Side-chain requirements for an antibody against a halobacterial output domain

A phenylalanine stands in a short loop between two strands of the halobacterial output domain-containing protein from Halobacteria, with an aspartate close by on either side. This ring and its acidic neighbours are part of the site addressed here by an antibody Fv. All structures and effects on binding described below are inferred by computation, and none has been measured.

The target sequence is MERELQPSVAVVEAVARAEGTDPMALDPSLYRAIDPDALDRLVESADEELTVEFTFAGYTVRVDGFGDVTLSPSDRTSGSSNQPKRSCNGVR

The starting design is VH: EVQLQQSGPELEKPGASVKISCMASGYTFTNHFMNWVKQSNGKSLEWIGNILIKKDLTRYNQKFKDKATLTVDKSSSTAYMQLKSLTSEDSAVYYCARRRASEGYSNALDYWGQGTSVTVSS VL: DIVMTQSPATLSVTPGDRVSLSCRASQSIYRNLHWYQQKSHESPRLLIKYNYPVGIPSRFSGSGSGSDFTLSINSVEPEDVGVYYCQNGHGGLPTFGSGTKLEIK

Here is the predicted structure of the unmutated complex.
Amino acid sequence: MERELQPSVAVVEAVARAEGTDPMALDPSLYRAIDPDALDRLVESADEELTVEFTFAGYTVRVDGFGDVTLSPSDRTSGSSNQPKRSCNGVR
Amino acid sequence: EVQLQQSGPELEKPGASVKISCMASGYTFTNHFMNWVKQSNGKSLEWIGNILIKKDLTRYNQKFKDKATLTVDKSSSTAYMQLKSLTSEDSAVYYCARRRASEGYSNALDYWGQGTSVTVSS
Amino acid sequence: DIVMTQSPATLSVTPGDRVSLSCRASQSIYRNLHWYQQKSHESPRLLIKYNYPVGIPSRFSGSGSGSDFTLSINSVEPEDVGVYYCQNGHGGLPTFGSGTKLEIK
């Protein structure tokens, strides 16, 4: 029997795929960006016109009524124009 | 074993309509997407649209929104695609293909029907 | 729409050759790329999902991220003849490359 996917899980997996990391290792957690249970309930009840958009882990995340997740770069972090690539002892 | 069995070949005249069926077995039909793909000239693949069967929600490629209509019969585990106002440009092989709604947001088409050839005489 | 560009259009090889098939997206699709194999007179078959093989011979592998992806076959066999398609899996609107035909010379 195949498990149903919850949109909140799909968001975490989409970001983990984009980062090339394990979903269980993803930091920060989704809770910091949006209530996962609320997202799941909202999408479950939606028709095709729903769109939910929020920022998570450096991405603009879009979830629609089909439960499809789309990522695009967030301007807050990826906008490092005019700055050289760092190699210093920073935290992520 | 997942199987998608499509209806047989169609030969039609311009202006007619055709309805292709895709009967699913070996999995819970209502828990997934059914997709439809057009293959022209034995090579070009174009996504036509899909239906999220549980919610009866359809999405179409804009190119096909006025050409194709996607429906399902949950009781018979059968998906349908109707093509209307046929022209020679609609001559192609049409596939149904499953997309799993589980394991994240995968858009992979993991099982395909055998294809239905549609030929529109000029 | 995300345009997927495959090259070469046709690849003629000798059994045992190592080959690479290229797929490029018109914008970043991160790691959301799938590969299909279509043999003559058959429907397409999912070969690789997210660069991971799906129950296929180990000689096939996928790699790449962002907009540049590669399907590799480390020792081509005669049964590998067919057309290989890449598919953008990002977002809700799948798009396919035009295919690379693999044939034995």

Antibody residues carry the prefix H: or L: for the heavy or light chain and are numbered sequentially along each chain, while target residues have no prefix. In the starting model, H:F33, H:L52, H:L57 and H:R59 surround F66. Salt bridges join H:R59 to D64 and D68, H:R99 to D68, H:R98 to E2 and H:K54 to E4. The light chain lies against the helical residues R17 and A18 and the strand residues Y59, T70 and L71. Each mutant is made from, and compared with, the best design so far, called the parent.

The first mutant, L:R31S/L:Y50H, is superior to the starting design by the score and becomes the parent. In CDR-L1, L:R31 lies against R17 and G20 and hydrogen-bonds to the backbone of R17, whereas the serine only grazes R17. In CDR-L2, the histidine keeps the tyrosine's packing against R17 and adds a hydrogen bond to it. Removing a positive charge from beside a target arginine may help, as may the new bond, but the two effects are not separated.

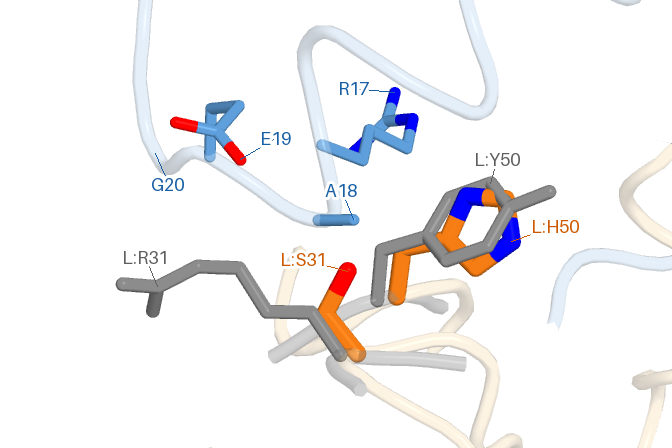
L:R31S/L:Y50H beside target residues R17 to G20, with old side chains in gray, new ones in orange and the target's residues in blue. The close-ups each come from a single predicted structure, whose polar contacts are dashed; some don't hold up in repeat predictions, and the text doesn't count them.

With H:R59Y, predicted affinity decreases sharply. The parent's arginine, in CDR-H2, pairs with both D64 and D68 while resting against F66. The mutant cannot be placed reliably on the target, so its contacts are unknown. A tyrosine could in principle pack against the phenylalanine, but it has no charge to offer the aspartates, and this is the likely cost.

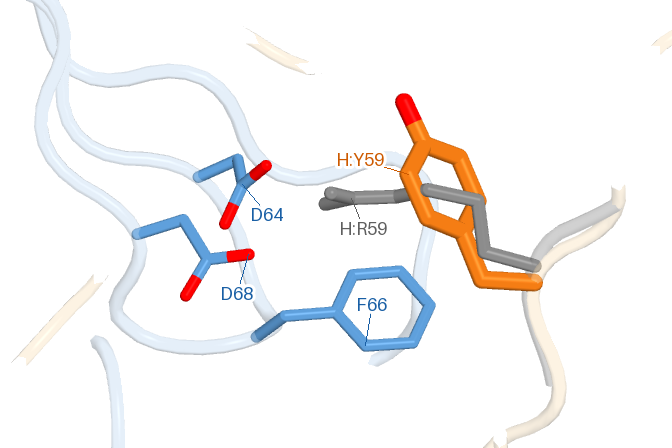
H:R59Y laid onto the parent's pose, with target residues D64, F66 and D68.

H:T58S/H:R59H is also far inferior by the score. H:T58 makes only marginal contact with F66, H:R59 holds the two salt bridges, and the mutant again yields no trustworthy complex. Histidine is shorter than arginine and mostly uncharged at neutral pH, so it is unlikely to span both carboxylates. The serine may contribute, although the preceding mutant shows that replacing the arginine can be enough for a loss this large.

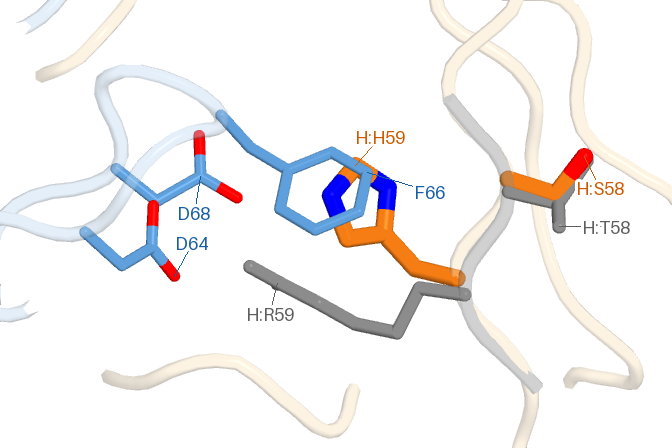
H:T58S/H:R59H superimposed on the parent's pose near target residues D64, F66 and D68.

The CDR-H3 pair H:R99L/H:G104D brings a large decrease in predicted affinity. In the parent, H:R99 forms a salt bridge with D68, and the backbone of H:G104 hydrogen-bonds to that of V69. No dependable binding geometry emerges for the mutant. Together the replacements remove a positive charge and add a negative one opposite an acidic surface, which is plausibly unfavorable on both counts.

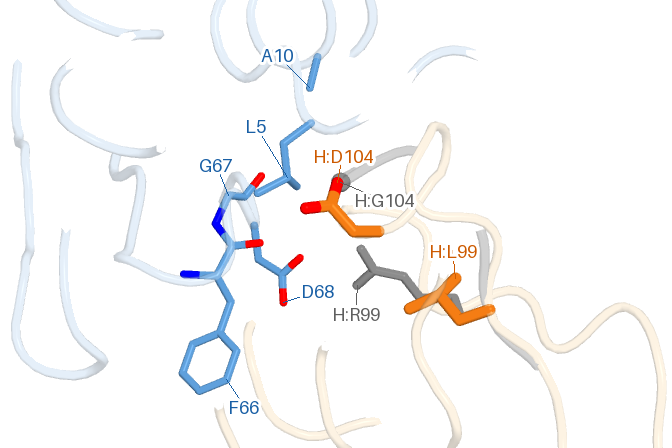
H:R99L/H:G104D laid onto the parent's pose, with target residues L5, A10, F66, G67 and D68.

H:S102Y/H:G104V, in the same loop, is inferior by the score. Where the serine touches R3, the tyrosine reaches L5, Q6, P7 and G67 and hydrogen-bonds to E44. The valine meets E13 and A14 but lacks the glycine's backbone bond to V69, and H:H32 ceases to pack against E2. The two larger side chains may shift the loop at a cost that their new contacts do not repay.

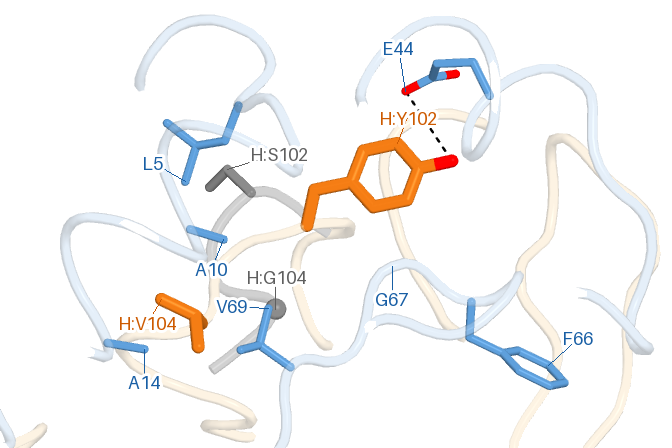
H:S102Y/H:G104V among target residues L5, A10, A14, E44, F66, G67 and V69.

L:H50Y/L:H90N leaves predicted affinity essentially unchanged, and the parent is retained. The restored tyrosine still lies against R17 but makes no hydrogen bond to it. In CDR-L3, the asparagine preserves the histidine's bond to the backbone of L71 while giving up its packing against T70 and L71. Elsewhere, H:Y105 gains contact with V69. Unless these effects offset one another, neither histidine seems essential, and a smaller polar residue can serve the L71 backbone.

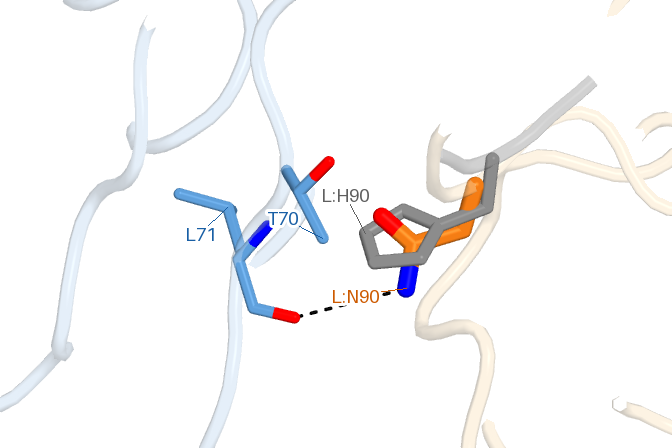
L:H90N beside target residues T70 and L71.

For L:H90L/L:G91H, predicted affinity decreases. The leucine side chain cannot hydrogen-bond to L71 and finds no lasting contact with the target. L:G91 just brushes T70, whereas its histidine replacement lies against D68, and L:Y30 loses its contact with the target's Y59. The contrast with asparagine suggests that the bond to L71 is valuable, though added bulk in place of the glycine could equally be responsible.

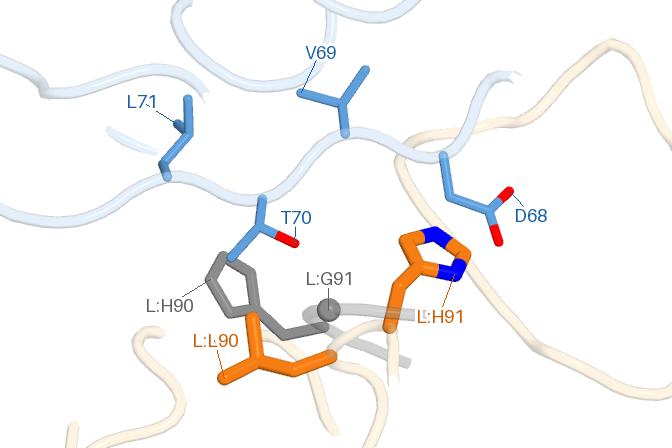
L:H90L/L:G91H along target residues D68, V69, T70 and L71.

By the score, H:F33L/L:Y30R is far inferior to the parent. It removes two aromatic rings, that of H:F33 in CDR-H1 against F66 and that of L:Y30 in CDR-L1 against A18, Y59 and L71. The mutant's placement is too uncertain for new contacts to be assigned. Leucine may cover F66 less well, and arginine seems poorly suited to a largely nonpolar patch, but the loss cannot be divided between them.

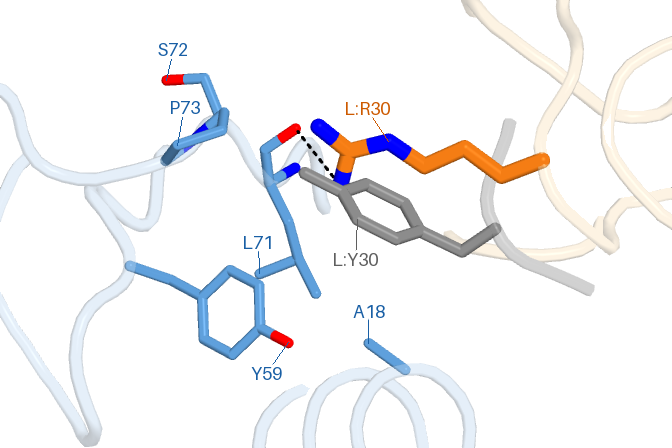
L:Y30R with target residues A18, Y59, L71, S72 and P73.

The single replacement L:G91A is about level with the parent by the score and is not carried forward. Alanine, like glycine, makes only glancing contact with T70. There appears to be room for a methyl group here, but little to gain from it.

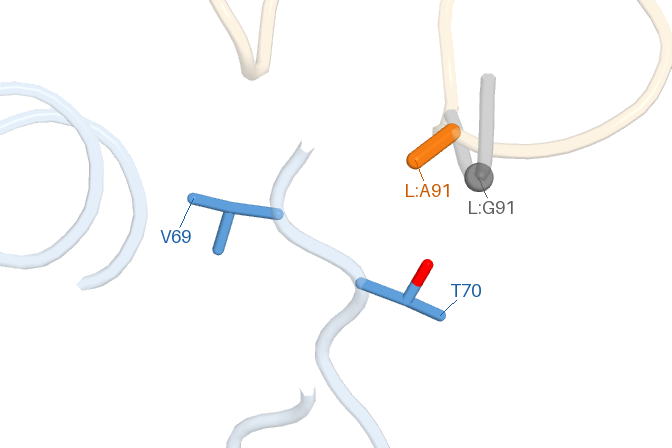
L:G91A next to target residues V69 and T70.

H:F33M/L:Y30W decreases predicted affinity. The methionine scarcely reaches F66, and the tryptophan keeps A18 and Y59 but loses the tyrosine's contact with L71. Elsewhere, H:S102 comes to lie against L5, while H:H32 no longer packs against E2. Although both replacements are hydrophobic, each reproduces only part of the original packing, which suggests that shape matters at one or both positions.

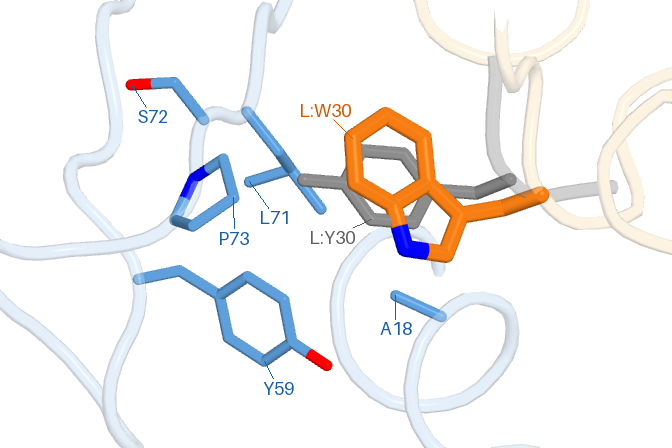
L:Y30W with target residues A18, Y59, L71, S72 and P73.

With H:R100A, predicted affinity increases, and this mutant becomes the parent. The CDR-H3 arginine has no persistent contact with the target, and the alanine only skims E4, so the main changes lie elsewhere. H:N31 gains a hydrogen bond to the backbone of E2 and contact with R3, and H:F33 now also meets E4. Lost in exchange are the hydrogen bond from H:H32 to E2, the salt bridge from H:K54 to E4 and the backbone bond from H:G104 to V69. Trimming a long side chain from a run of three arginines may let the heavy chain settle differently against the target's N-terminal segment. Even on this acidic site, an arginine without a partner need not help.

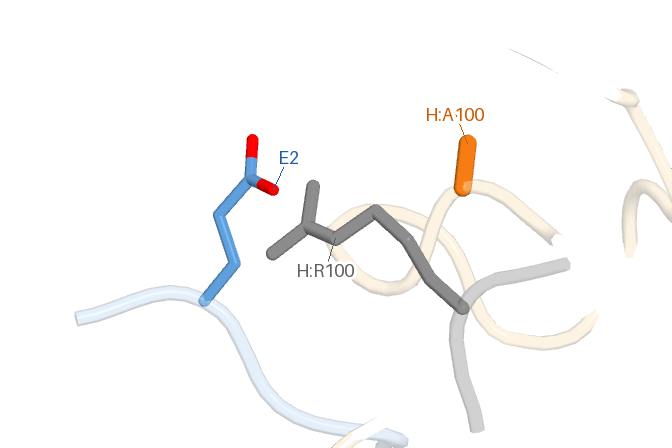
H:R100A near target residue E2.

L:G91L is far inferior to the new parent by the score. The glycine lightly touches V69 and T70, whereas the leucine presses against D68 and V69. H:Y105 gains contact with E13, but L71 loses its packing with both L:Y30 and L:H90, as well as its backbone hydrogen bond with the latter. Because the replacement is made alone, the loss belongs to the leucine, which probably wedges the light chain away from the strand.

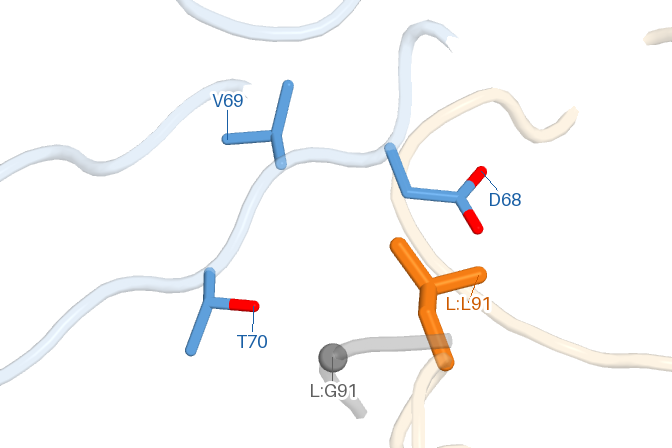
L:G91L beside target residues D68, V69 and T70.

L:Y52N/L:L93R proves superior by the score and is carried forward. Neither position, the first in CDR-L2 and the second in CDR-L3, is in stable contact with the target before or after replacement. The visible difference is at H:Y105, which gains packing against E13 and a backbone hydrogen bond to it. An indirect effect on loop arrangement is possible, but the contacts do not explain how it arises or which replacement is responsible.

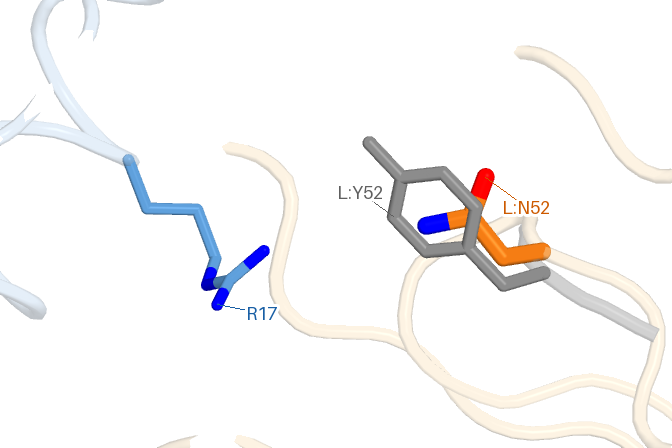
L:Y52N shown with target residue R17.

On introducing H:R99E/L:N32H, predicted affinity decreases steeply. In this parent H:R99 forms salt bridges with both E4 and D68, while L:N32 in CDR-L1 hardly meets R17. The mutant gives no reliable model of the complex. A glutamate between two target carboxylates would be expected to turn attraction into repulsion, making it the likelier cause, although a contribution from the histidine is not excluded.

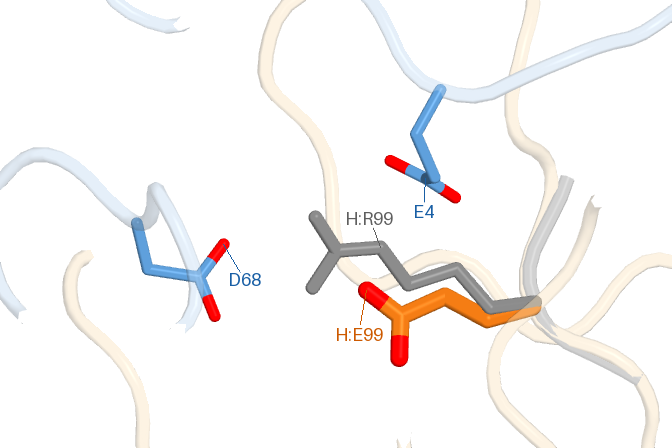
H:R99E laid onto the parent's pose, with target residues E4 and D68.

The mutant H:T58Y/L:G91E is inferior by the score. The tyrosine remains as peripheral to F66 as the threonine. The glutamate only grazes T70, where the glycine lightly touches D68, V69 and T70. In CDR-H3, H:Y105 exchanges A10 for A14, and E2 loses both its packing with H:A101 and its hydrogen bond with H:S102. A larger, acidic residue near D68 would fit the pattern of limited room at L:G91, but its effect is not isolated here.

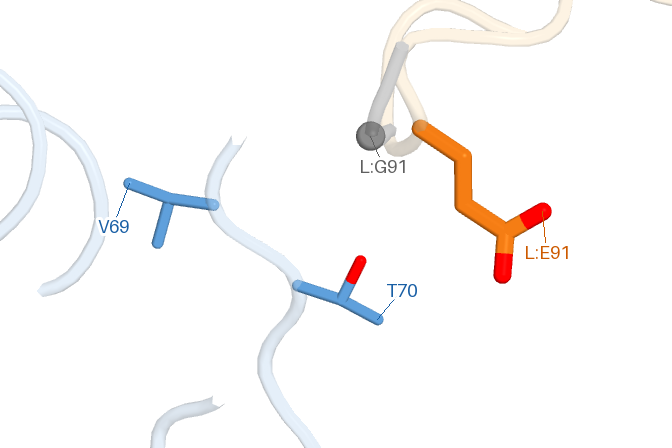
L:G91E beside target residues V69 and T70.

The best design overall carries H:R100A/L:R31S/L:Y50H/L:Y52N/L:L93R. It is far superior to the starting design by the score, and its interface is predicted with confidence.

Its sequence is VH: EVQLQQSGPELEKPGASVKISCMASGYTFTNHFMNWVKQSNGKSLEWIGNILIKKDLTRYNQKFKDKATLTVDKSSSTAYMQLKSLTSEDSAVYYCARRAASEGYSNALDYWGQGTSVTVSS VL: DIVMTQSPATLSVTPGDRVSLSCRASQSIYSNLHWYQQKSHESPRLLIKHNNPVGIPSRFSGSGSGSDFTLSINSVEPEDVGVYYCQNGHGGRPTFGSGTKLEIK

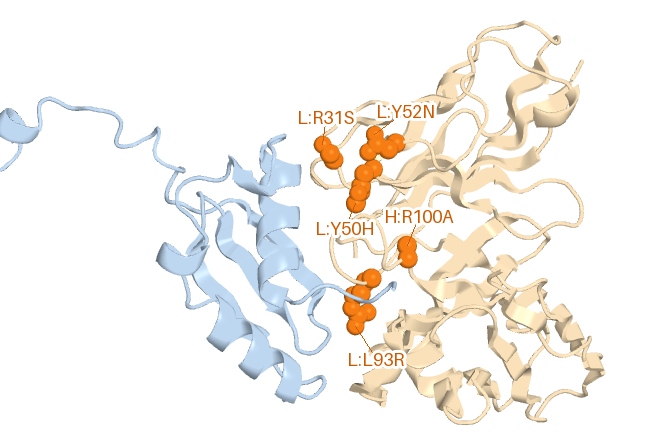
The whole final complex, with the target in pale blue, the binder in pale orange and the side chains that differ from the start as orange spheres.

The predictions favor a binder that encloses F66 in nonpolar side chains and meets the nearby acids with well-placed arginines. H:F33, H:L52 and H:L57 provide the enclosure, while H:R59 pairs with D64 and D68, H:R99 with E4 and D68, and H:R98 with E2. The evidence is most direct for H:R59, since H:R99 and H:F33 are replaced only alongside other residues and the rest are not varied. Also untested are H:K55, which bonds to the backbones of V43, A46 and G65, and H:Y105, which spans helix and strand at A10, E13, D68 and V69.

On the light chain, the predictions favor tyrosine at L:30 against A18, Y59 and L71, a hydrogen-bonding histidine or asparagine at L:90, and glycine or alanine at L:91. Beside R17 they prefer serine and histidine, taken together, to arginine and tyrosine. Positions with little direct contact, such as H:100, can also raise predicted affinity. The changes to avoid, on this computed evidence, are loss of the arginines that pair with D68, new acidic side chains near that aspartate, and bulk at L:91 that disturbs the contacts with L71.